# Mutational analysis of a nanobody designed against bacterial chorismate mutase

The surface of bacterial chorismate mutase covered by the starting nanobody lay mainly along a helix near the target's C-terminus. It was largely polar and rich in acidic side chains, with a pair of methionines on a neighbouring loop. All structures and binding changes described here came from a model's assessment of each variant's interface, and none was measured.

Target sequence: MLNLDDVRKSIDEIDSNLIQLLAKRYSICREVAHYKKTNGIPMMQPNRVEEVKGRCARMAEEQSLSGDFARQLYTLIINEACRIEDVIIDGE

Starting nanobody (VHH): QVQLVESGGSLVQPGGSLRLSCAASGRISRTSVSGWFRQAPGKEREFVAAISKYTGDTNYADSAKGRFTLSRDNTKNTVYLQMNSLKPDDTAVYYCAAKRNVLLTLTLESADYWGQGTQVTVSS

A model of the two together, with the target as the first chain:
Amino acid sequence: MLNLDDVRKSIDEIDSNLIQLLAKRYSICREVAHYKKTNGIPMMQPNRVEEVKGRCARMAEEQSLSGDFARQLYTLIINEACRIEDVIIDGE
Amino acid sequence: QVQLVESGGSLVQPGGSLRLSCAASGRISRTSVSGWFRQAPGKEREFVAAISKYTGDTNYADSAKGRFTLSRDNTKNTVYLQMNSLKPDDTAVYYCAAKRNVLLTLTLESADYWGQGTQVTVSS
């Protein structure tokens, strides 16, 4: 028997984990931004960006998720990563 | 601080074309999404188009779709609004706007920075 309250609690736990993983991902992006700033490396890495989107779309499809959805999701995730790096490299 | 400077506003005939420019300077890391609004005489300022600095993805108001194209030159930190098939209803002051967050939806409330505006007049 499906219990809606139990399902909601499970989803809440998953959402907490999703946010924690995003925060960890952006923490690494901050470390990368400091390295790029120190070494004069451009923030934008277009080939790497497309590689990540493609790989994540394929991983999503392997899990029976929409590849197009995954590409759009990672477009937003990567856009925020770029903003975070841009701010650090710009000297904020 | 971010300074936005529009240029290219002019008088054109119906059916004509015009290209507006918005150059950003200062803390350009704070212009993750940039775009255009317009305000016709006696009307509210309304959204026209927005573009992402990082992906080039665009969002257009219904009134702009098919006629206007927004593009960005990242080396110059400049966005361009190419306006084709202009109509008298397009007559307005066009304002450049930008915001810090990466969400493509650009609204009057979410815009962090504004230009002074450039006049576009479409008249025979």
């Amino acid at each position: 028997m499906l219990n809606l309250d139990d399902v909601r609690k499970s989803i809440d736990e998953i959402d907490s984990n999703l946010i924690q993983l995003l925060a960890k991902r952006y923490s690494i992006c901050r470390e990368v931004a400091h390295y790029k700033k120190t070494n004069g490396i451009p923030m934008m890495q277009p080939n790497r960006v497309e590689e990540v989107k493609g790989r994540c779309a394929r991983m999503a499809e392997e899990q029976s998720l929409s590849g197009d959805f995954a590409r759009q999701l990672y477009t937003l995730i990567i856009n925020e990563a770029c903003r975070i790096e841009d701010v650090i490299i710009d000297g904020e | 601080q971010v300074q936005l400077v529009e240029s290219g506003g002019s008088l054109v005939q119906p059916g004509g074309s015009l290209r507006l420019s918005c150059a950003a300077s200062g803390r350009i890391s704070r212009t993750s999404v940039s775009g255009w609004f317009r305000q016709a005489p006696g009307k509210e300022r309304e959204f026209v188009a927005a573009i992402s600095k990082y992906t080039g993805d665009t969002n257009y108001a219904d009134s702009a779709k098919g006629r206007f194209t927004l593009s960005r030159d990242n080396t110059k930190n400049t966005v361009y609004l190419q306006m084709n098939s202009l109509k008298p209803d397009d007559t307005a002051v066009y304002y450049c706007a930008a915001k810090r967050n990466v969400l493509l939806t650009l609204t009057l409330e979410s815009a962090d920075y504004w230009g002074q505006g450039t006049q576009v007049t479409v008249s025979s």

Residues are numbered sequentially along each chain, without an antibody numbering scheme. Each step mutated the template, the best binder up to that point, and was compared with it.

## 1. Binder positions 30 and 102

Together, p.Arg30Gly (CDR1) and p.Val102Tyr (CDR3) were predicted to be strongly deleterious. Arg30 had formed a salt bridge with target Glu92, while Val102 lay against target Asn79, Glu80 and Arg83. The variant could not be placed reliably. Lost charge or crowding by the aromatic ring might have been responsible, and the starting design remained the template.

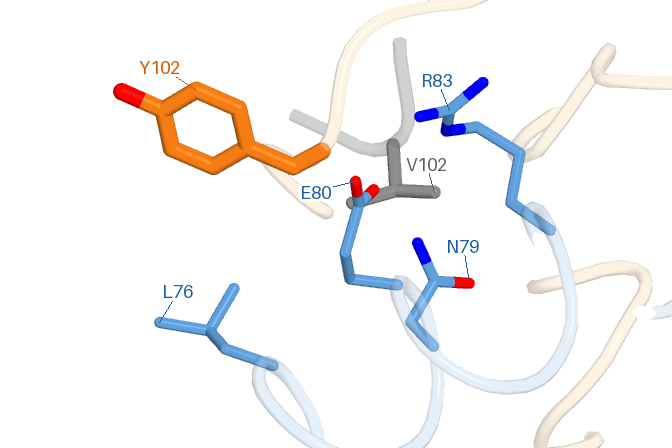
The p.Val102Tyr site with target Leu76, Asn79, Glu80 and Arg83, showing the old side chain in gray, the new in orange and the target's residues in blue. Here and below, any dashes link polar atoms that lie close in one sampled model; the description keeps to bonds found in a majority of the models.

## 2. Binder positions 53 and 103

With p.Lys53His (CDR2) and p.Leu103Phe (CDR3), predicted affinity fell sharply. The binder's Lys53 had paired with target Asp86, and Leu103 had rested on target Leu76. No dependable binding geometry emerged. Histidine, shorter and mostly uncharged, probably replaced lysine poorly, although the bulkier phenylalanine could also have contributed.

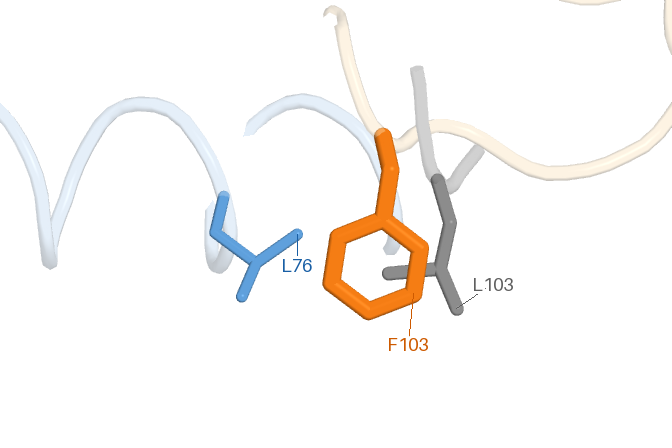
The p.Leu103Phe site beside target Leu76.

## 3. Binder position 52

The CDR2 mutation p.Ser52Asn was expected to hurt considerably. Ser52 had only grazed target Asn79, yet the variant's position on the target became uncertain. So faint a contact did not explain the loss.

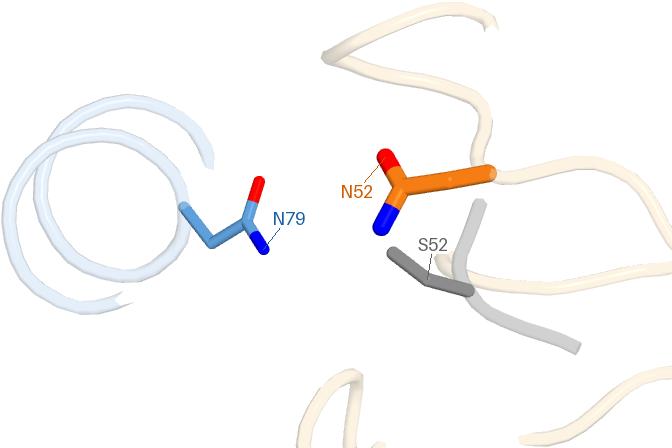
The p.Ser52Asn site beside target Asn79.

## 4. Binder position 32

Introducing p.Ser32Arg in CDR1 made the modelled interaction much weaker. The serine had sat just within reach of target Arg83, and the variant had no trustworthy placement. A long, positive side chain may have crowded or repelled that arginine.

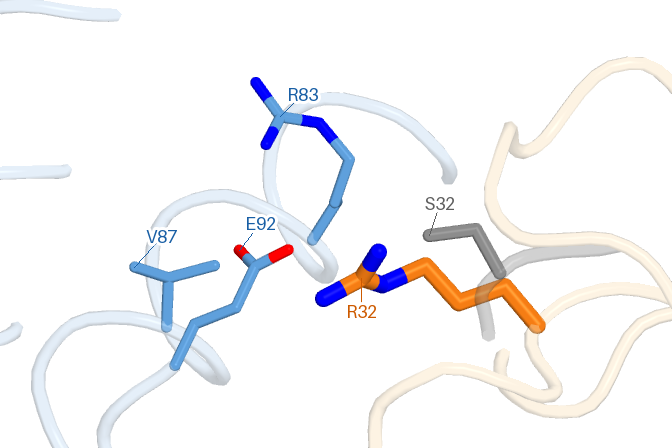
The p.Ser32Arg site with target Arg83, Val87 and Glu92.

## 5. Binder positions 28 and 102

Combining p.Ile28Asn (CDR1) with p.Val102Tyr caused a large decrease in predicted affinity. Ile28 had made only marginal contact with target Asp90, whereas Val102 sat directly against the helix. The complex was again poorly defined, which cast suspicion on the recurring tyrosine without isolating it.

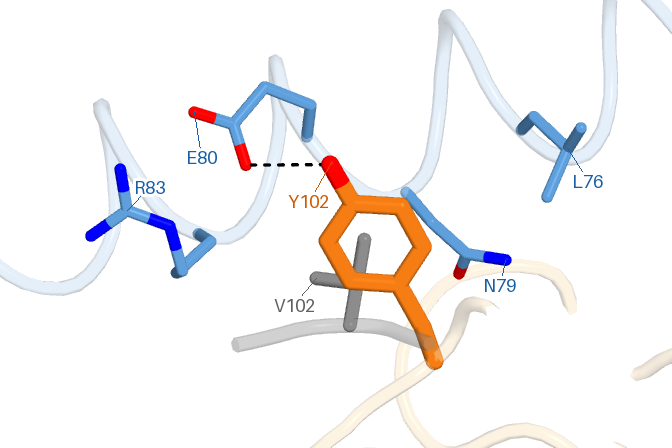
The p.Val102Tyr site facing target Leu76, Asn79, Glu80 and Arg83.

## 6. Binder positions 53 and 55

The CDR2 pair p.Lys53Tyr and p.Thr55His was predicted to be highly deleterious. Tyrosine could not preserve the salt bridge to target Asp86, and histidine added a rigid ring where Thr55 had skimmed target Lys53, Thr75 and Asn79. Either might have accounted for the absence of a credible complex.

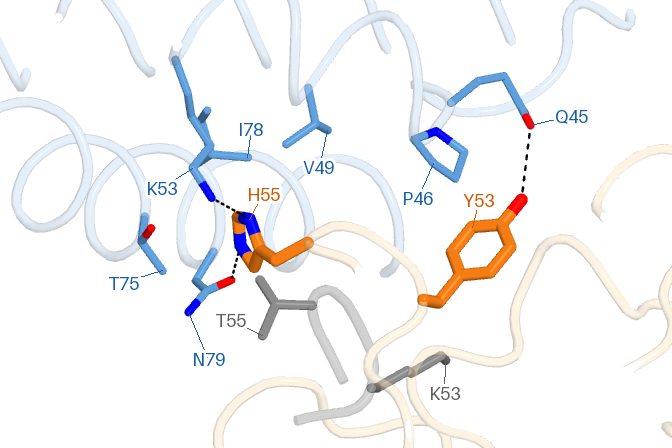
The p.Thr55His and p.Lys53Tyr sites among target residues including Val49, Lys53, Thr75 and Asn79.

## 7. Binder position 101

Predicted affinity decreased with p.Asn101Gly in CDR3. Asn101 had no persistent partner on the target, so a lost contact could not explain the variant's uncertain placement. Glycine may instead have loosened the loop.

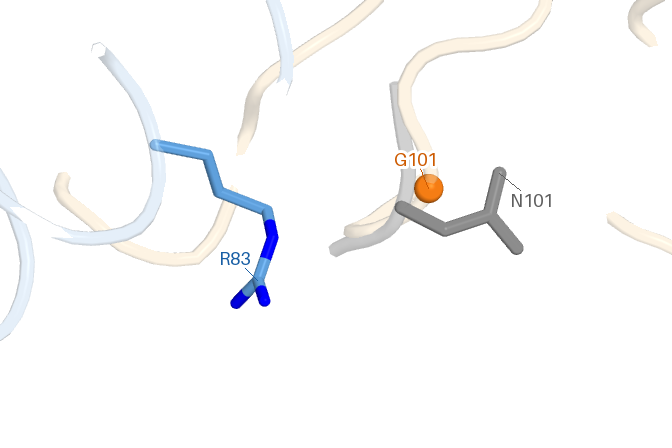
The p.Asn101Gly site near target Arg83.

## 8. Binder positions 28 and 102

Pairing p.Ile28Thr with p.Val102Tyr greatly weakened the modelled interaction, and no reliable arrangement was found. Threonine retained the branched shape of isoleucine at the fringe of target Asp90. The tyrosine, replacing a compact contact with the helix, therefore seemed the likelier cause.

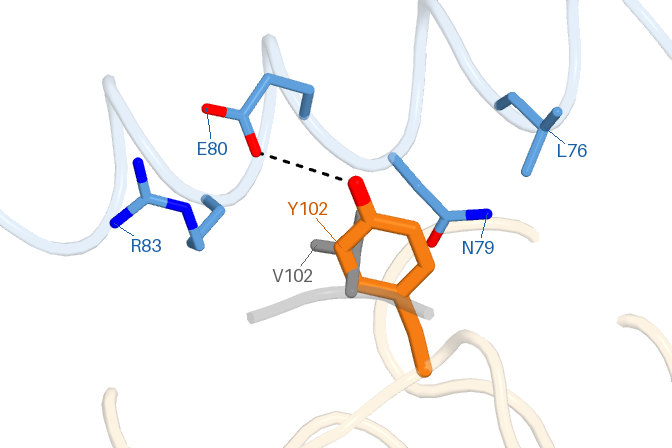
The p.Val102Tyr site against target Leu76, Asn79, Glu80 and Arg83.

## 9. Binder positions 54 and 100

The mutations p.Tyr54Phe (CDR2) and p.Arg100Gln (CDR3) were jointly expected to hurt. Tyr54 had nestled among target Met43, Met44, Cys82, Arg83 and Asp86, hydrogen bonding to the aspartate, while Arg100 had paired with target Glu92. The variant kept the ring but lacked both the hydroxyl and the charge, and its binding mode was unresolved.

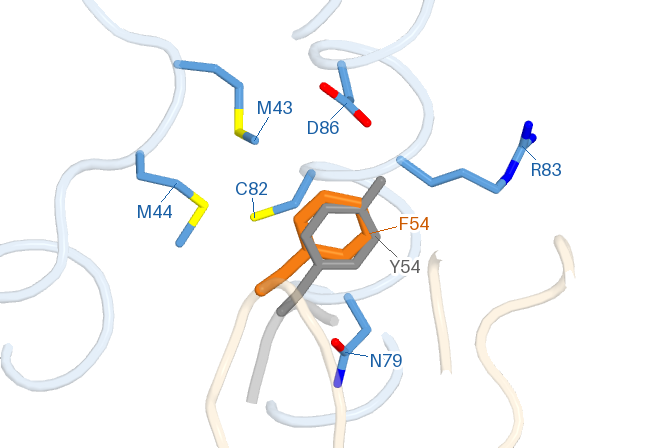
The p.Tyr54Phe site with target Met43, Met44, Asn79, Cys82, Arg83 and Asp86.

## 10. Binder positions 32 and 53

A steep drop in predicted affinity followed p.Ser32Val and p.Lys53Arg. Although arginine kept the charge that had engaged target Asp86, the variant could not be docked convincingly. Its broader tip may have fitted poorly, or valine may have been too bulky beside target Arg83.

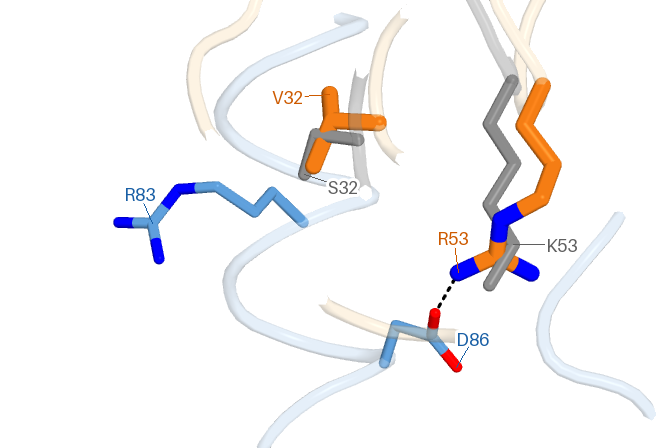
The p.Lys53Arg and p.Ser32Val sites with target Arg83 and Asp86.

## 11. Binder positions 54 and 102

Together, p.Tyr54Glu and p.Val102Tyr were predicted to be severely deleterious, and the interface lost definition. Glutamate removed the ring lying against the target's methionines and probably brought a negative charge close to target Asp86. Its effect could not be separated from that of replacing Val102.

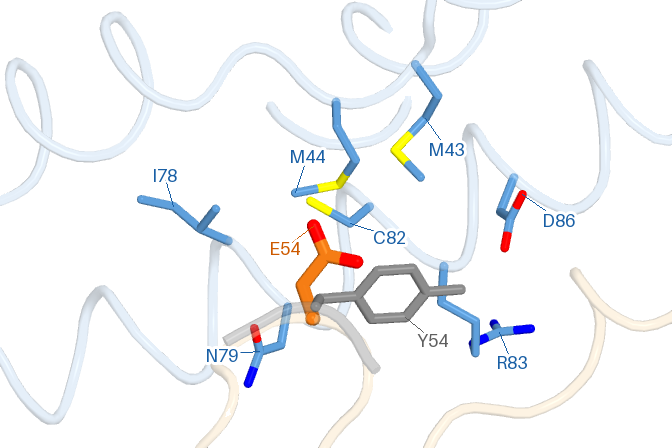
The p.Tyr54Glu variant laid onto the earlier design's pose, with target residues including Met43, Met44, Cys82 and Asp86.

## 12. Binder position 57

The CDR2 mutation p.Asp57Glu was predicted to be neutral. Both side chains merely brushed target Thr75, so the added length apparently found no use. The starting design was still the template.

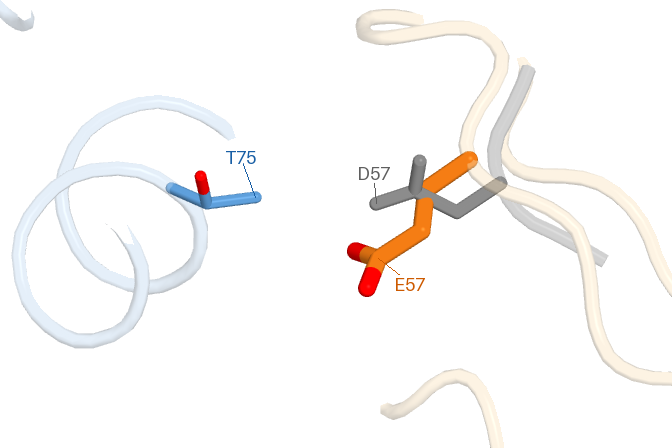
The p.Asp57Glu site beside target Thr75.

## 13. Binder positions 55 and 105

Predicted affinity increased with p.Thr55Gln (CDR2) and p.Thr105Ile (CDR3), and this variant became the template. Where threonine had made only glancing contacts, Gln55 lay against target Val49, Thr75 and Ile78. Its amide hydrogen bonded to target Lys53 and Asn79 and to the backbone of Thr75. The binder's Asp57 also gained a hydrogen bond to target Asn79.

Neither residue at position 105 contacted the target consistently. The glutamine's reach was thus the more plausible explanation, though it was not tested alone.

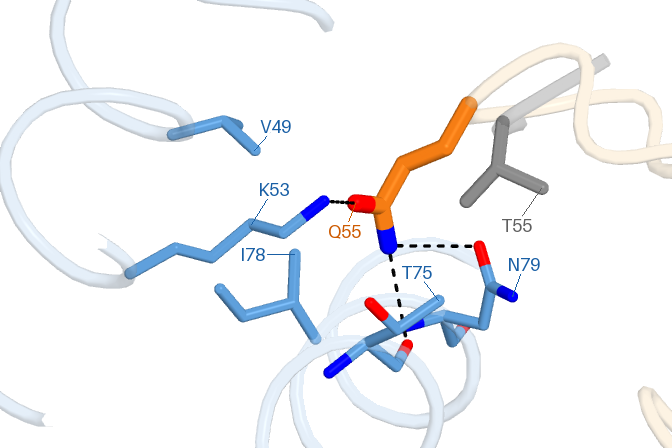
The p.Thr55Gln site with target Val49, Lys53, Thr75, Ile78 and Asn79.

## 14. Binder position 101

On the new template, p.Asn101Phe was expected to hurt badly. Asn101 had lightly touched target Arg83, and the variant lacked a well-defined orientation. Since glycine had also been unfavourable, asparagine may have been supporting the shape of CDR3.

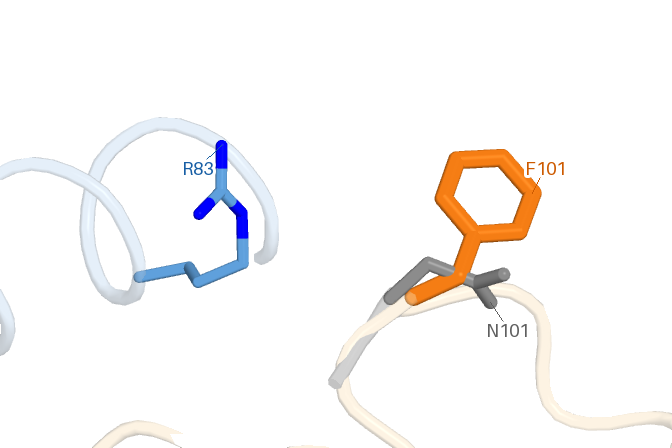
The p.Asn101Phe site beside target Arg83.

## 15. Binder positions 54 and 101

The modelled interaction became far weaker with p.Tyr54Ile and p.Asn101Ile, leaving no reliable complex. Isoleucine offered neither Tyr54's flat ring for the target's methionines nor its hydroxyl for target Asp86. However, replacing Asn101 had already proved costly by itself, so either mutation could have sufficed.

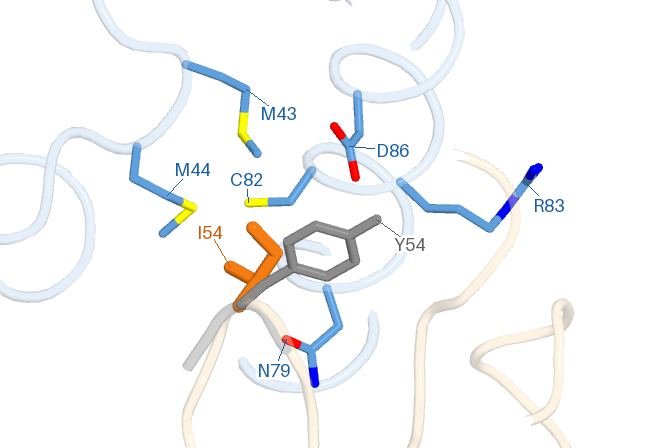
The p.Tyr54Ile variant laid onto the earlier design's pose, with target residues including Met43, Met44, Arg83 and Asp86.

## 16. Binder positions 29 and 52

The combination of p.Ser29Arg (CDR1) and p.Ser52Asn was predicted to be beneficial and was carried forward. Ser29 had contacted target Asp86, Val87 and Asp90, hydrogen bonding to the last. Arg29 lay along target Asp86, Ile89 and Asp90 and formed a salt bridge with Asp86. Its neighbour Arg30 gained contact with target Val87 and a salt bridge to Asp90.

At position 52, a hydrogen bond to target Asn79 gave way to simple packing. Because p.Ser52Asn alone had been unfavourable in step 3, better charge pairing by CDR1 was the likelier source of the gain, although the template had since changed.

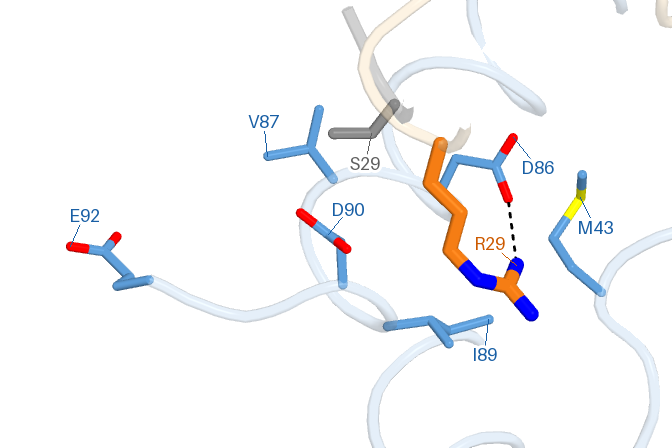
The p.Ser29Arg site with target residues including Asp86, Val87, Ile89 and Asp90.

## 17. Binder position 57

On this template, p.Asp57Glu strengthened the modelled interaction and was retained. Glu57 kept the hydrogen bond to target Asn79 and added packing against target Thr75. Meanwhile, Asn52 lost its contact with target Asn79, and Gln55 its contact with target Ile78. The contrast with step 12 suggested that the intervening mutations had positioned CDR2 to use the longer side chain.

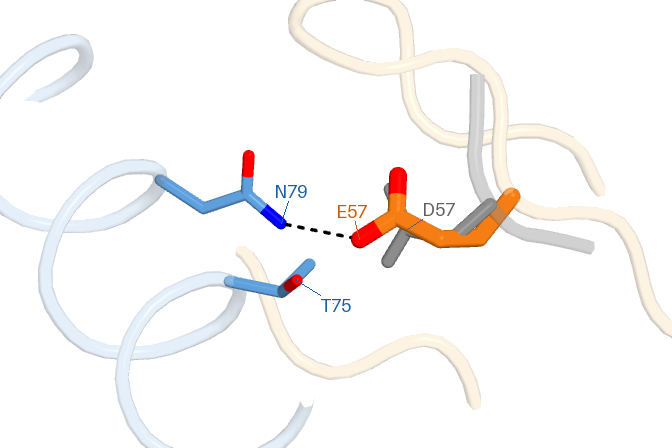
The p.Asp57Glu site with target Thr75 and Asn79.

## 18. Binder positions 32 and 100

Predicted affinity was essentially unchanged by p.Ser32Ala and p.Arg100Gln, and the template was kept. Alanine gave up the serine's faint contact with target Arg83, which both Arg100 and Gln100 only grazed. Arg100 no longer paired with target Glu92 in this template, which may explain why its charge was dispensable.

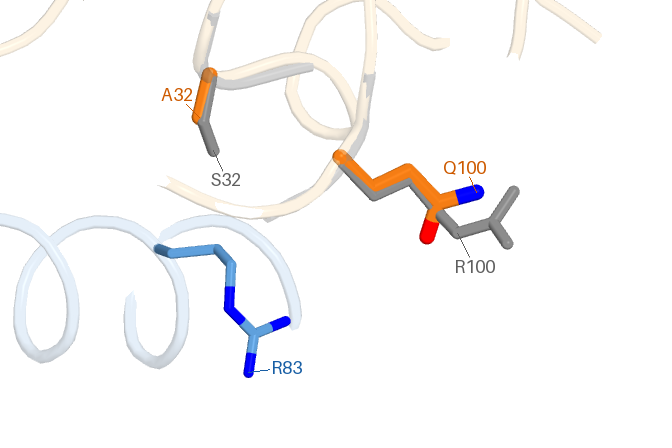
The p.Arg100Gln and p.Ser32Ala sites near target Arg83.

## What the predictions favored

The best design came from step 17 and carried p.Ser29Arg, p.Ser52Asn, p.Thr55Gln, p.Asp57Glu and p.Thr105Ile. Its interface was modelled with confidence, and its predicted affinity was far higher than that of the starting nanobody.

Final nanobody: QVQLVESGGSLVQPGGSLRLSCAASGRIRRTSVSGWFRQAPGKEREFVAAINKYQGETNYADSAKGRFTLSRDNTKNTVYLQMNSLKPDDTAVYYCAAKRNVLLILTLESADYWGQGTQVTVSS

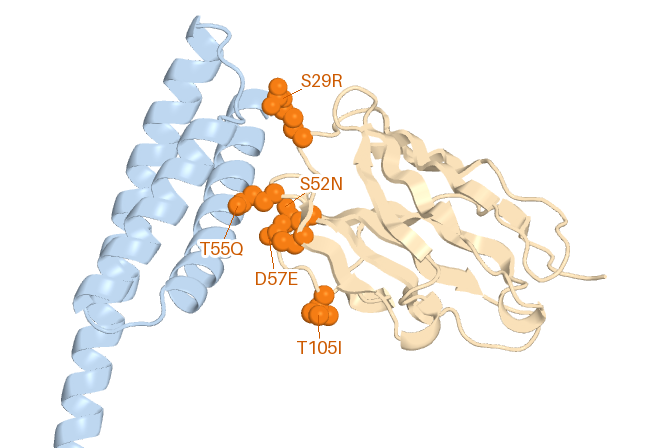
The whole final complex, with the target in pale blue, the binder in pale orange and the side chains that differ from the start as orange spheres.

The predictions favored positive side chains facing the target's acidic patch. Binder Arg29 and Lys53 paired with target Asp86, while Arg27 and Arg30 paired with target Asp90 and hydrogen bonded to the backbone of Gly91. At the centre, binder Tyr54 supplied a ring for target Met43, Met44 and Cys82 and a hydroxyl for Asp86, and the compact Val102 fitted against target Asn79, Glu80 and Arg83. Around target Thr75 and Asn79, long polar side chains were preferred: glutamine at binder position 55 and, once the other mutations were present, glutamate at 57.

The predictions argued against replacing binder Asn101, despite its minimal contact, and against arginine at position 32. Variants that replaced Lys53 or Tyr54, or placed tyrosine at 102, also consistently lost predicted affinity. Each of those carried a second mutation, so these changes are best avoided even though their individual costs remained uncertain.